# Designing a minibinder for glycine cleavage system H protein

Our target is the bacterial glycine cleavage system H protein.

Target sequence: MNVPAELKYTKEHEWIRVEGEEAVVGITDYAQSQLGDIVFVECETVGDALEAGETFGTIEAVKTVSDLYLPVAGEVLEFNEELEGEPELVNKDPYGKGWIVKIKISDETELDGLLNADAYKAII

Starting binder sequence: SRERRVALLRKKRRFLKMMERNRRRMIREVREAAERSEEEARRVRAEYEERFRRHRRLLRELEEEIRQ

Here is the predicted structure of the unmutated complex.
């Protein structure tokens, strides 16, 4: 199970990569393996400012629908439009091409409350 | 349950629309790539064909879930 050392994680299996005042968010290799083949990823929150833990979108596999939770408060800047035609990117490359949203971080101190890679490995 | 079946049928309908959008994109992108070279057109077509194979497999899985 791949868990990149440089990322932060939630208990709900989202990852976040910080890039200055912005960040990229997706789901982990563990999460995609548990969901199976992804058929849809949706986000209607582009342009919205959301709190940490607030739902920013949904992800659907053949049998399941799951909410996607924002790891830290931020404004949703962009949804990965490639996922509209190729949702399988979440399965194939969850930390790269399978990224889901980009956000502008509202409160960087909330990153300190997230799990590092070792702590995340301990809960999966 | 009836709710589960309705939800799956809606998911199938959305998935079919996504498949059709992909076919239209392929036609356009292959045509544009062919203006540059036959090799590029072939590469673009191959990438979409891989995607279509996955789509057809997932459509079968959705149909199987609907039957249960």
């Amino acid at each position: 199970m791949n868990v990149p050392a440089e990322l932060k994680y939630t208990k709900e299996h989202e990852w976040i990569r910080v890039e200055g005042e912005e960040a990229v968010v997706g789901i982990t290799d563990y999460a995609q393996s548990q969901l199976g083949d992804i058929v849809f990823v949706e986000c209607e929150t582009v342009g919205d400012a959301l709190e940490a833990g607030e739902t920013f979108g949904t992800i659907e596999a053949v049998k399941t629908v799951s909410d996607l939770y924002l790891p830290v408060a931020g404004e949703v800047l962009e949804f990965n439009e490639e996922l509209e035609g190729e949702p399988e990117l979440v399965n194939k490359d969850p930390y790269g091409k399978g990224w889901i949203v980009k956000i502008k971080i509202s409160d960087e101190t909330e990153l300190d409350g997230l799990l590092n890679a070792d702590a995340y490995k301990a809960i999966i | 349950s009836r709710e589960r079946r309705v939800a799956l049928l809606r998911k199938k309908r959305r998935f079919l629309k996504m498949m059709e959008r992909n076919r239209r994109r392929m036609i356009r992108e292959v045509r544009e790539a062919a203006e540059r070279s036959e090799e590029e057109a072939r590469r673009v077509r191959a990438e979409y064909e891989e995607r279509f194979r996955r789509h057809r497999r997932l459509l079968r899985e959705l149909e199987e879930e609907i039957r249960q």

All the structures and binding outcomes here are computed predictions, and none has been measured.

## Around the target's G85 and E88

We begin with M18H, on the binder's first helix, and it is expected to hurt badly. Methionine rests against the target's G85, whereas the histidine version cannot be placed on the target reliably. Perhaps a rigid, polar ring fits this spot less well than a flexible, oily chain.

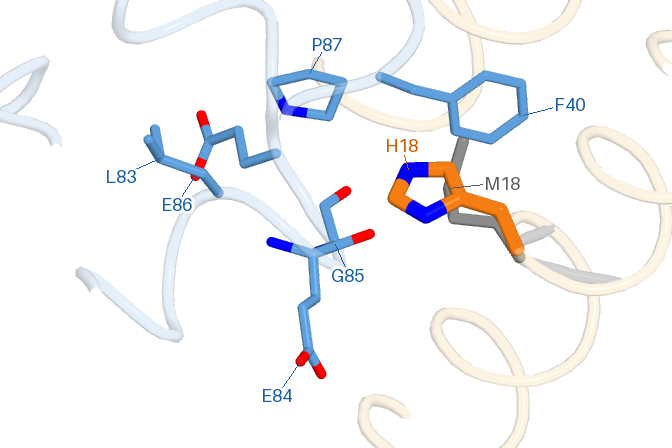
M18H overlaid on the starting pose near target F40, E84 and G85, with the old side chain gray, the new one orange and target residues blue. Dashes in these pictures mark polar contacts in a single prediction; a bond that most other predictions lack is treated as absent in the text.

Back on the starting design, R54N, on the second helix, is expected to reduce affinity sharply. Arginine lies against the target's E88, and with asparagine no dependable binding arrangement emerges. Losing length and positive charge beside an acid may be costly in this particular sequence.

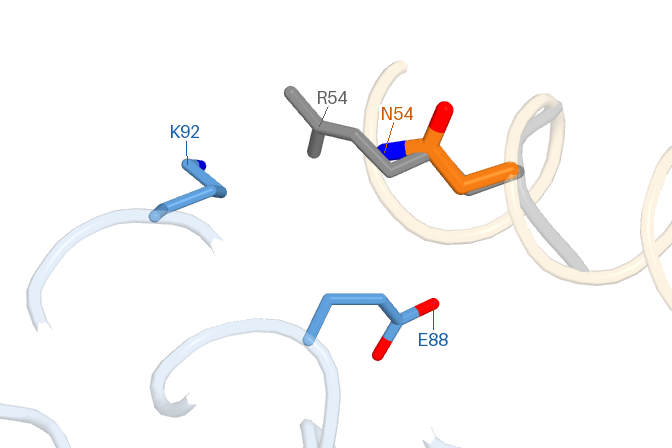
R54N overlaid on the starting pose, beside target E88 and K92.

Now take V6E/F15L/R54N, which is expected to help and becomes the running best. Here the binder's N54 hydrogen bonds to the target's E88, as does its neighbour H55, and the binder's M18 reaches the target's E84. On the first helix, position 6 makes no lasting contact either way, while the smaller L15 keeps the target's V39 and lets go of F40.

Notice that R54N has now had opposite outcomes in different company. Leucine might let the helices settle differently, but we cannot credit any one change.

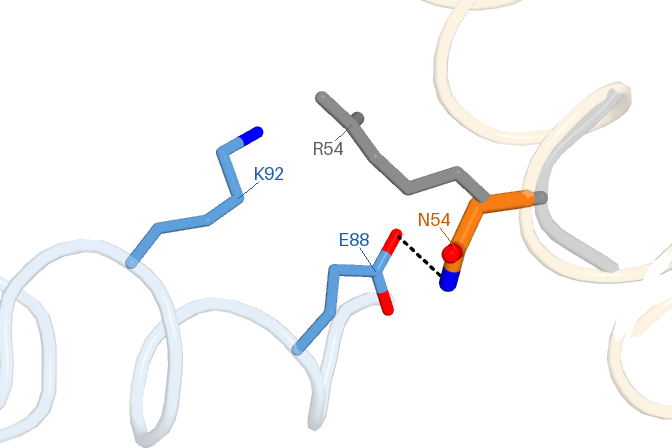
R54N, shown with target E88 and K92.

From there, L15M/R25L/L58I is expected to hurt a great deal. Beforehand, the binder's L15 touches the target's V39, L58 on the second helix touches the target's D37, and the binder's R25 has no steady partner. The candidate yields no trustworthy complex, so contacts cannot tell us which change is responsible.

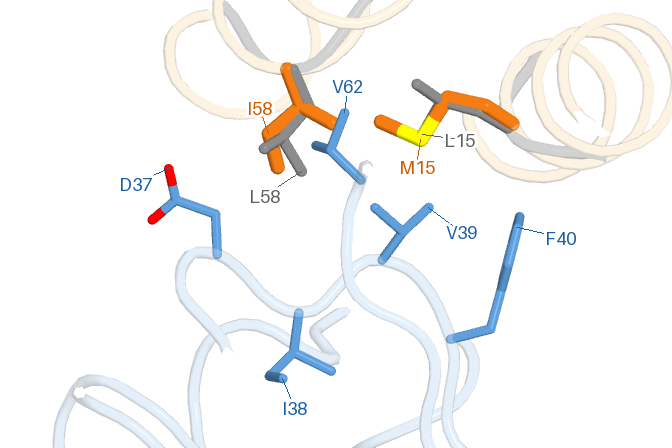
L58I and L15M overlaid on the earlier pose, near target D37, V39 and F40.

Next is H55F, on the second helix. It is expected to enhance affinity, and we carry it forward. Histidine's hydrogen bond to the target's E88 gives way to phenylalanine lying against G85. Glycine has no side chain, so it plausibly leaves a flat surface for a nonpolar ring to cover.

The surroundings shift too. The binder's M18 moves from the target's G85 and P87 to F40, and the binder's N22 loses its hydrogen bond to the G85 backbone. Meanwhile, the binder's R51 and L58 pick up the target's G85 and V39, respectively.

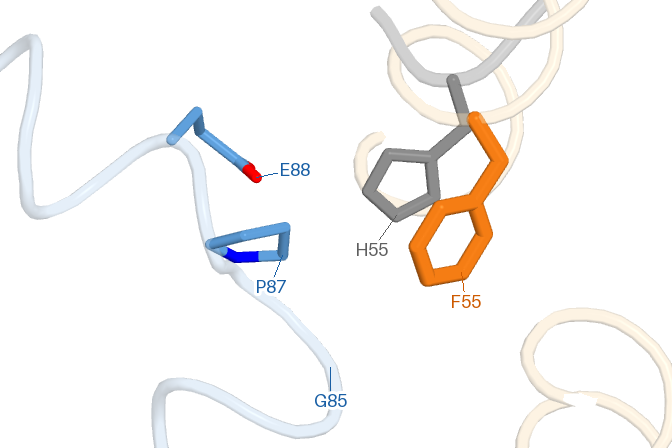
H55F beside target G85, P87 and E88.

What about N54R/R60E? This pair on the second helix is expected to reduce affinity greatly. The restored arginine looks attractive, with a salt bridge to the target's E88 and hydrogen bonds to its N91 and I38 backbone. Binder position 60 has no stable contact before or after.

But look farther out: the binder's F55 leaves the target's G85, its K11 leaves F40 while gaining V62, and its R57 loses a salt bridge to the target's D37. Those losses may outweigh the local gain, though R60E could also contribute.

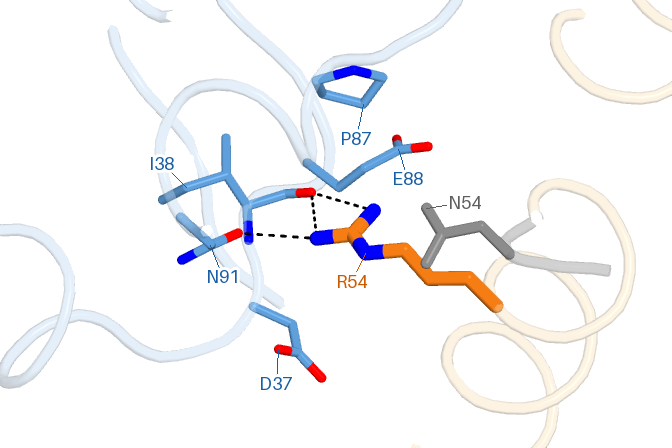
N54R among target D37, I38, E88 and N91.

## The first helix and the target's F40

K11L/F55R changes both helices and is expected to hurt severely. In the running best, the binder's K11 lies against the target's F40 and E60, forms a salt bridge with E60, and hydrogen bonds to the backbone of A61 and V62. The binder's F55 covers the target's G85. We get no reliable placement afterwards, and either change could be the cause.

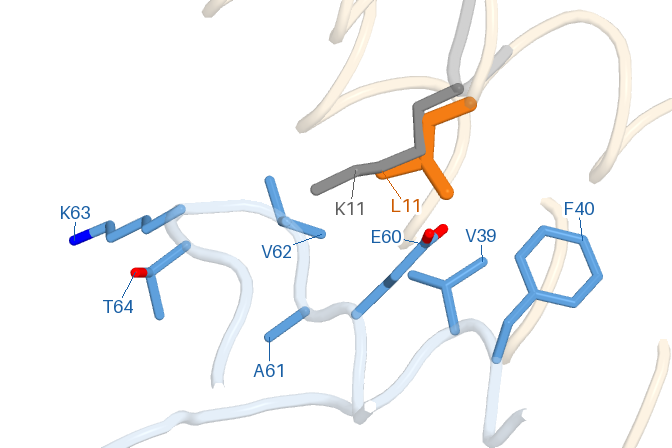
K11L near target F40, E60, A61 and V62.

M18H returns, now on the running best, and is expected to reduce affinity. Histidine keeps methionine's contact with the target's F40 and adds hydrogen bonds to E84, including its backbone, but the binder's K11 slips off F40. Polar groups must shed water to pair up, so the new bonds may not repay their cost. Methionine is favored in both settings, and it stays.

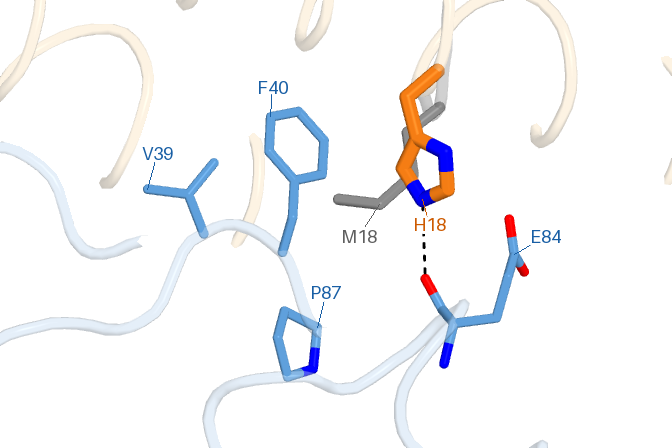
M18H with target V39, F40, E84 and P87.

On its own, K11L is expected to hurt heavily. Leucine touches the target's V39 and E60, but it cannot form lysine's salt bridge or its hydrogen bonds to the backbone. Over on the second helix, E65 also loses hold of the target's K63. This suggests that position 11 needs lysine's charged tip as well as its hydrocarbon stem.

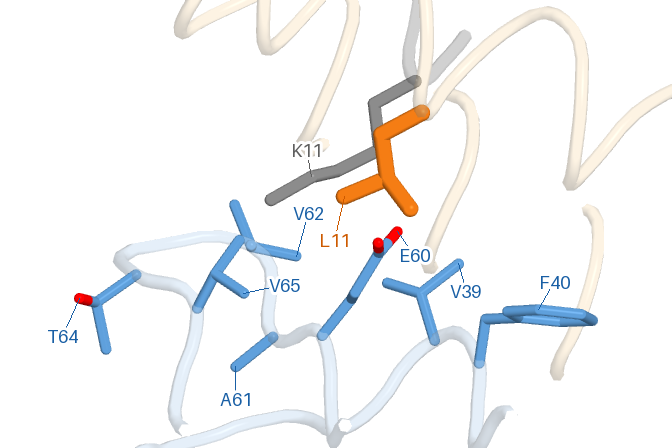
K11L beside target V39, F40, E60 and V62.

## The second helix and the target's loops

Moving along the second helix, R57V/E61D is expected to reduce affinity steeply. Valine removes the charge that R57 pairs with the target's D37. The binder's E61 touches the target's V62 and sits near that same D37, and aspartate shortens it while keeping the like charge. Without a credible model of the complex, the lost salt bridge is only a suspect.

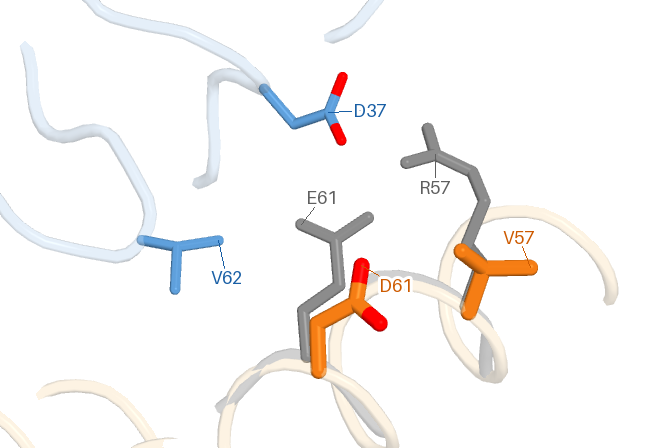
R57V and E61D overlaid on the earlier pose, by target D37 and V62.

Then comes R57K/L62I/E65K, which is expected to hurt badly. The original binder residues meet the target's D37, V62 and K63, in that order, and the candidate's position on the target is uncertain. E65K would turn a salt bridge with K63 into a meeting of positive charges. That is a plausible problem, although it is not tested separately.

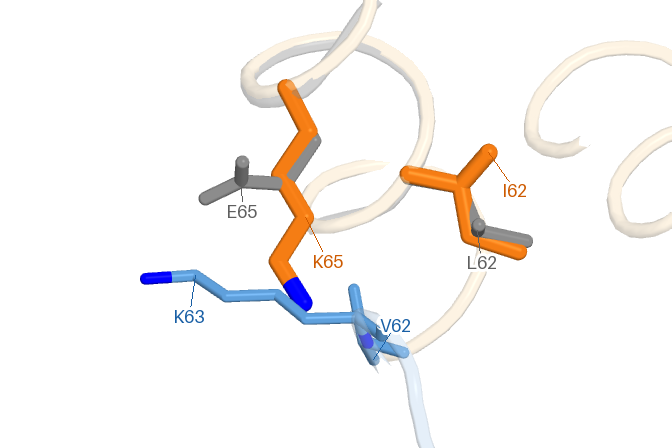
E65K and L62I overlaid on the earlier pose, by target V62 and K63.

## The first helix and the target's glutamates

On the first helix, R21K/N22Q is expected to enhance affinity, so it becomes the running best. Arginine only grazes the target's E84, whereas lysine settles against it and forms a salt bridge. The binder's N22, by now hydrogen bonded to the E84 backbone, becomes a glutamine that just brushes E84 and G85.

Elsewhere, the binder's F55 gains the target's P87, and its M18 leaves the target's F40. The new charge pair is a reasonable explanation, but the two changes arrive together.

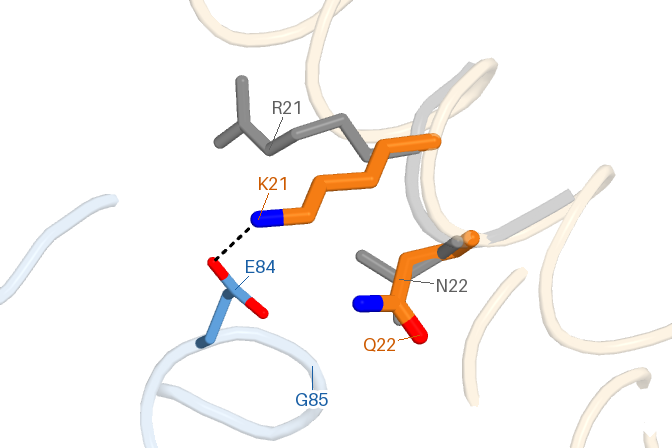
R21K and N22Q beside target E84 and G85.

Built on that design, K11R/R51E/E61D is expected to reduce affinity greatly. No convincing complex emerges, so we reason from the old contacts. Arginine keeps the charge at binder position 11, but its broad tip may not fit lysine's site by the target's E60, A61 and V62. R51E puts an acid beside the target's E86, and E61D shortens a side chain that reaches the target's V62. Any of these might matter.

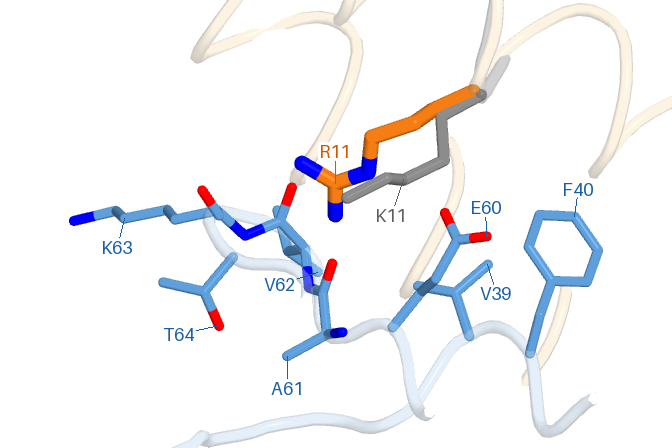
K11R overlaid on the earlier pose, near target F40, E60, A61 and V62.

Consider R14L/Q22H/R57Y, a candidate expected to hurt severely. The binder's R14 lies on the target's F40 and forms salt bridges with E42 and E60. The binder's R57 pairs with the target's D37, while its Q22 makes only glancing contact. Removing positive charge opposite these acids seems a likely cause, but the new complex is too uncertain to confirm it.

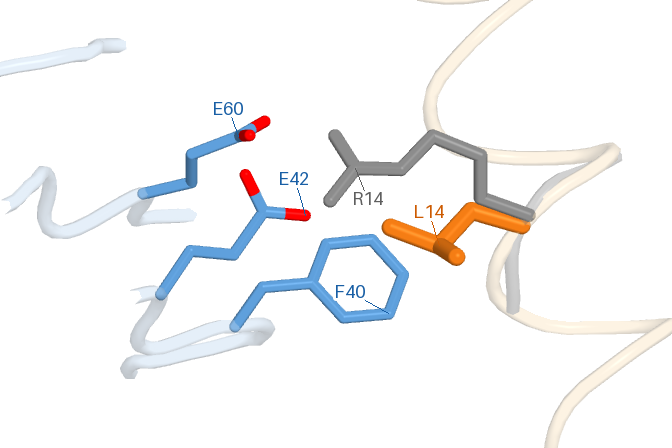
R14L overlaid on the earlier pose, with target F40, E42 and E60.

The pair R14N/E65Y is expected to reduce affinity. Both new side chains still touch the target, asparagine at F40 and tyrosine at K63. What disappears are the salt bridges to the target's E42, E60 and K63, along with the close fit of the binder's K21 against the target's E84. Contact alone apparently does not replace charge pairing here.

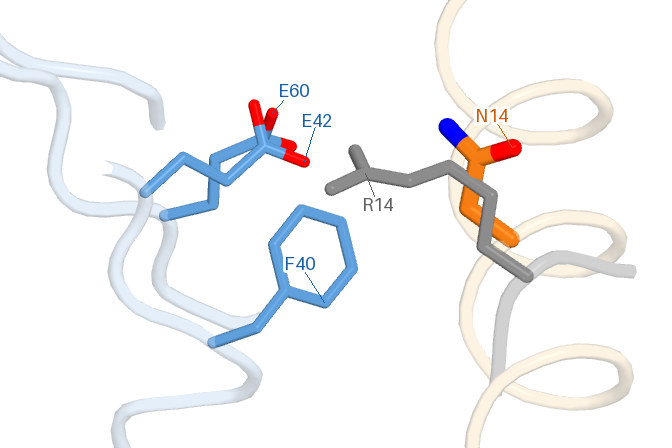
R14N with target F40, E42 and E60.

K11I/R25K/E49Q is expected to hurt a great deal. Isoleucine keeps the target's V39 and F40 but gives up E60 and the backbone hydrogen bonds. The binder's R25, which in the running best has a salt bridge to the target's E84, becomes a lysine that scarcely reaches it. Binder position 49 has no steady partner either way.

As with K11L, the binder's E65 loses its salt bridge to the target's K63. That echo points toward position 11, though R25K may add to the cost.

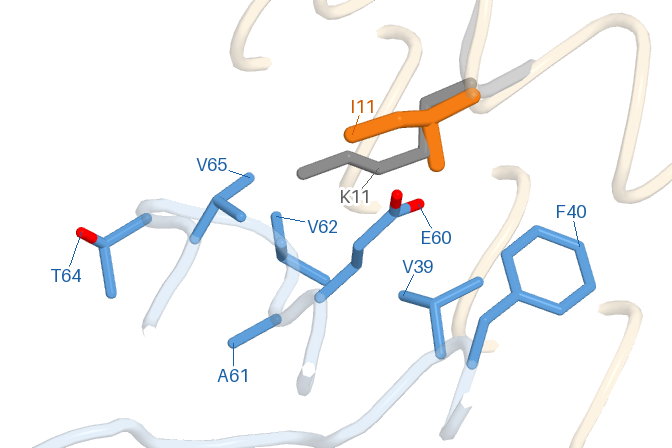
K11I among target V39, F40, E60 and V62.

## The whole interface

The best design overall carries V6E/F15L/R21K/N22Q/R54N/H55F, which together are expected to enhance affinity greatly over the start. Its interface is predicted with confidence.

Final binder sequence: SRERREALLRKKRRLLKMMEKQRRRMIREVREAAERSEEEARRVRAEYEERFRNFRRLLRELEEEIRQ

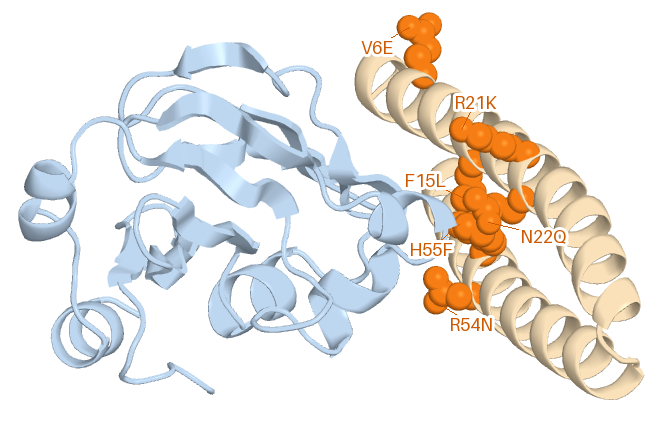
The final complex, with the target pale blue, the binder pale orange and side chains that differ from the start as orange spheres.

So what does this target want? On the binder's first helix, the predictions favor positive side chains facing its acids. The clearest case is lysine at 11, which engages the target's E60 and nearby backbone. Arginine at 14 meets the target's E42 and E60, while lysine at 21 and arginine at 25 meet its E84, with methionine at 18 alongside.

On the second helix, they favor phenylalanine at 55, over the target's G85 and P87, and, depending on the surrounding sequence, asparagine at 54 beside its E88. The best design also keeps leucines at 58 and 62 against the target's valines, arginine at 57 opposite its D37, and glutamate at 65 opposite its K63, although these positions were only varied in combinations.

The predictions argue against a purely nonpolar residue at binder position 11, histidine at 18, and combinations that remove or reverse the charge pairs. They also suggest caution about new hydrogen bonds that come at the expense of contacts elsewhere.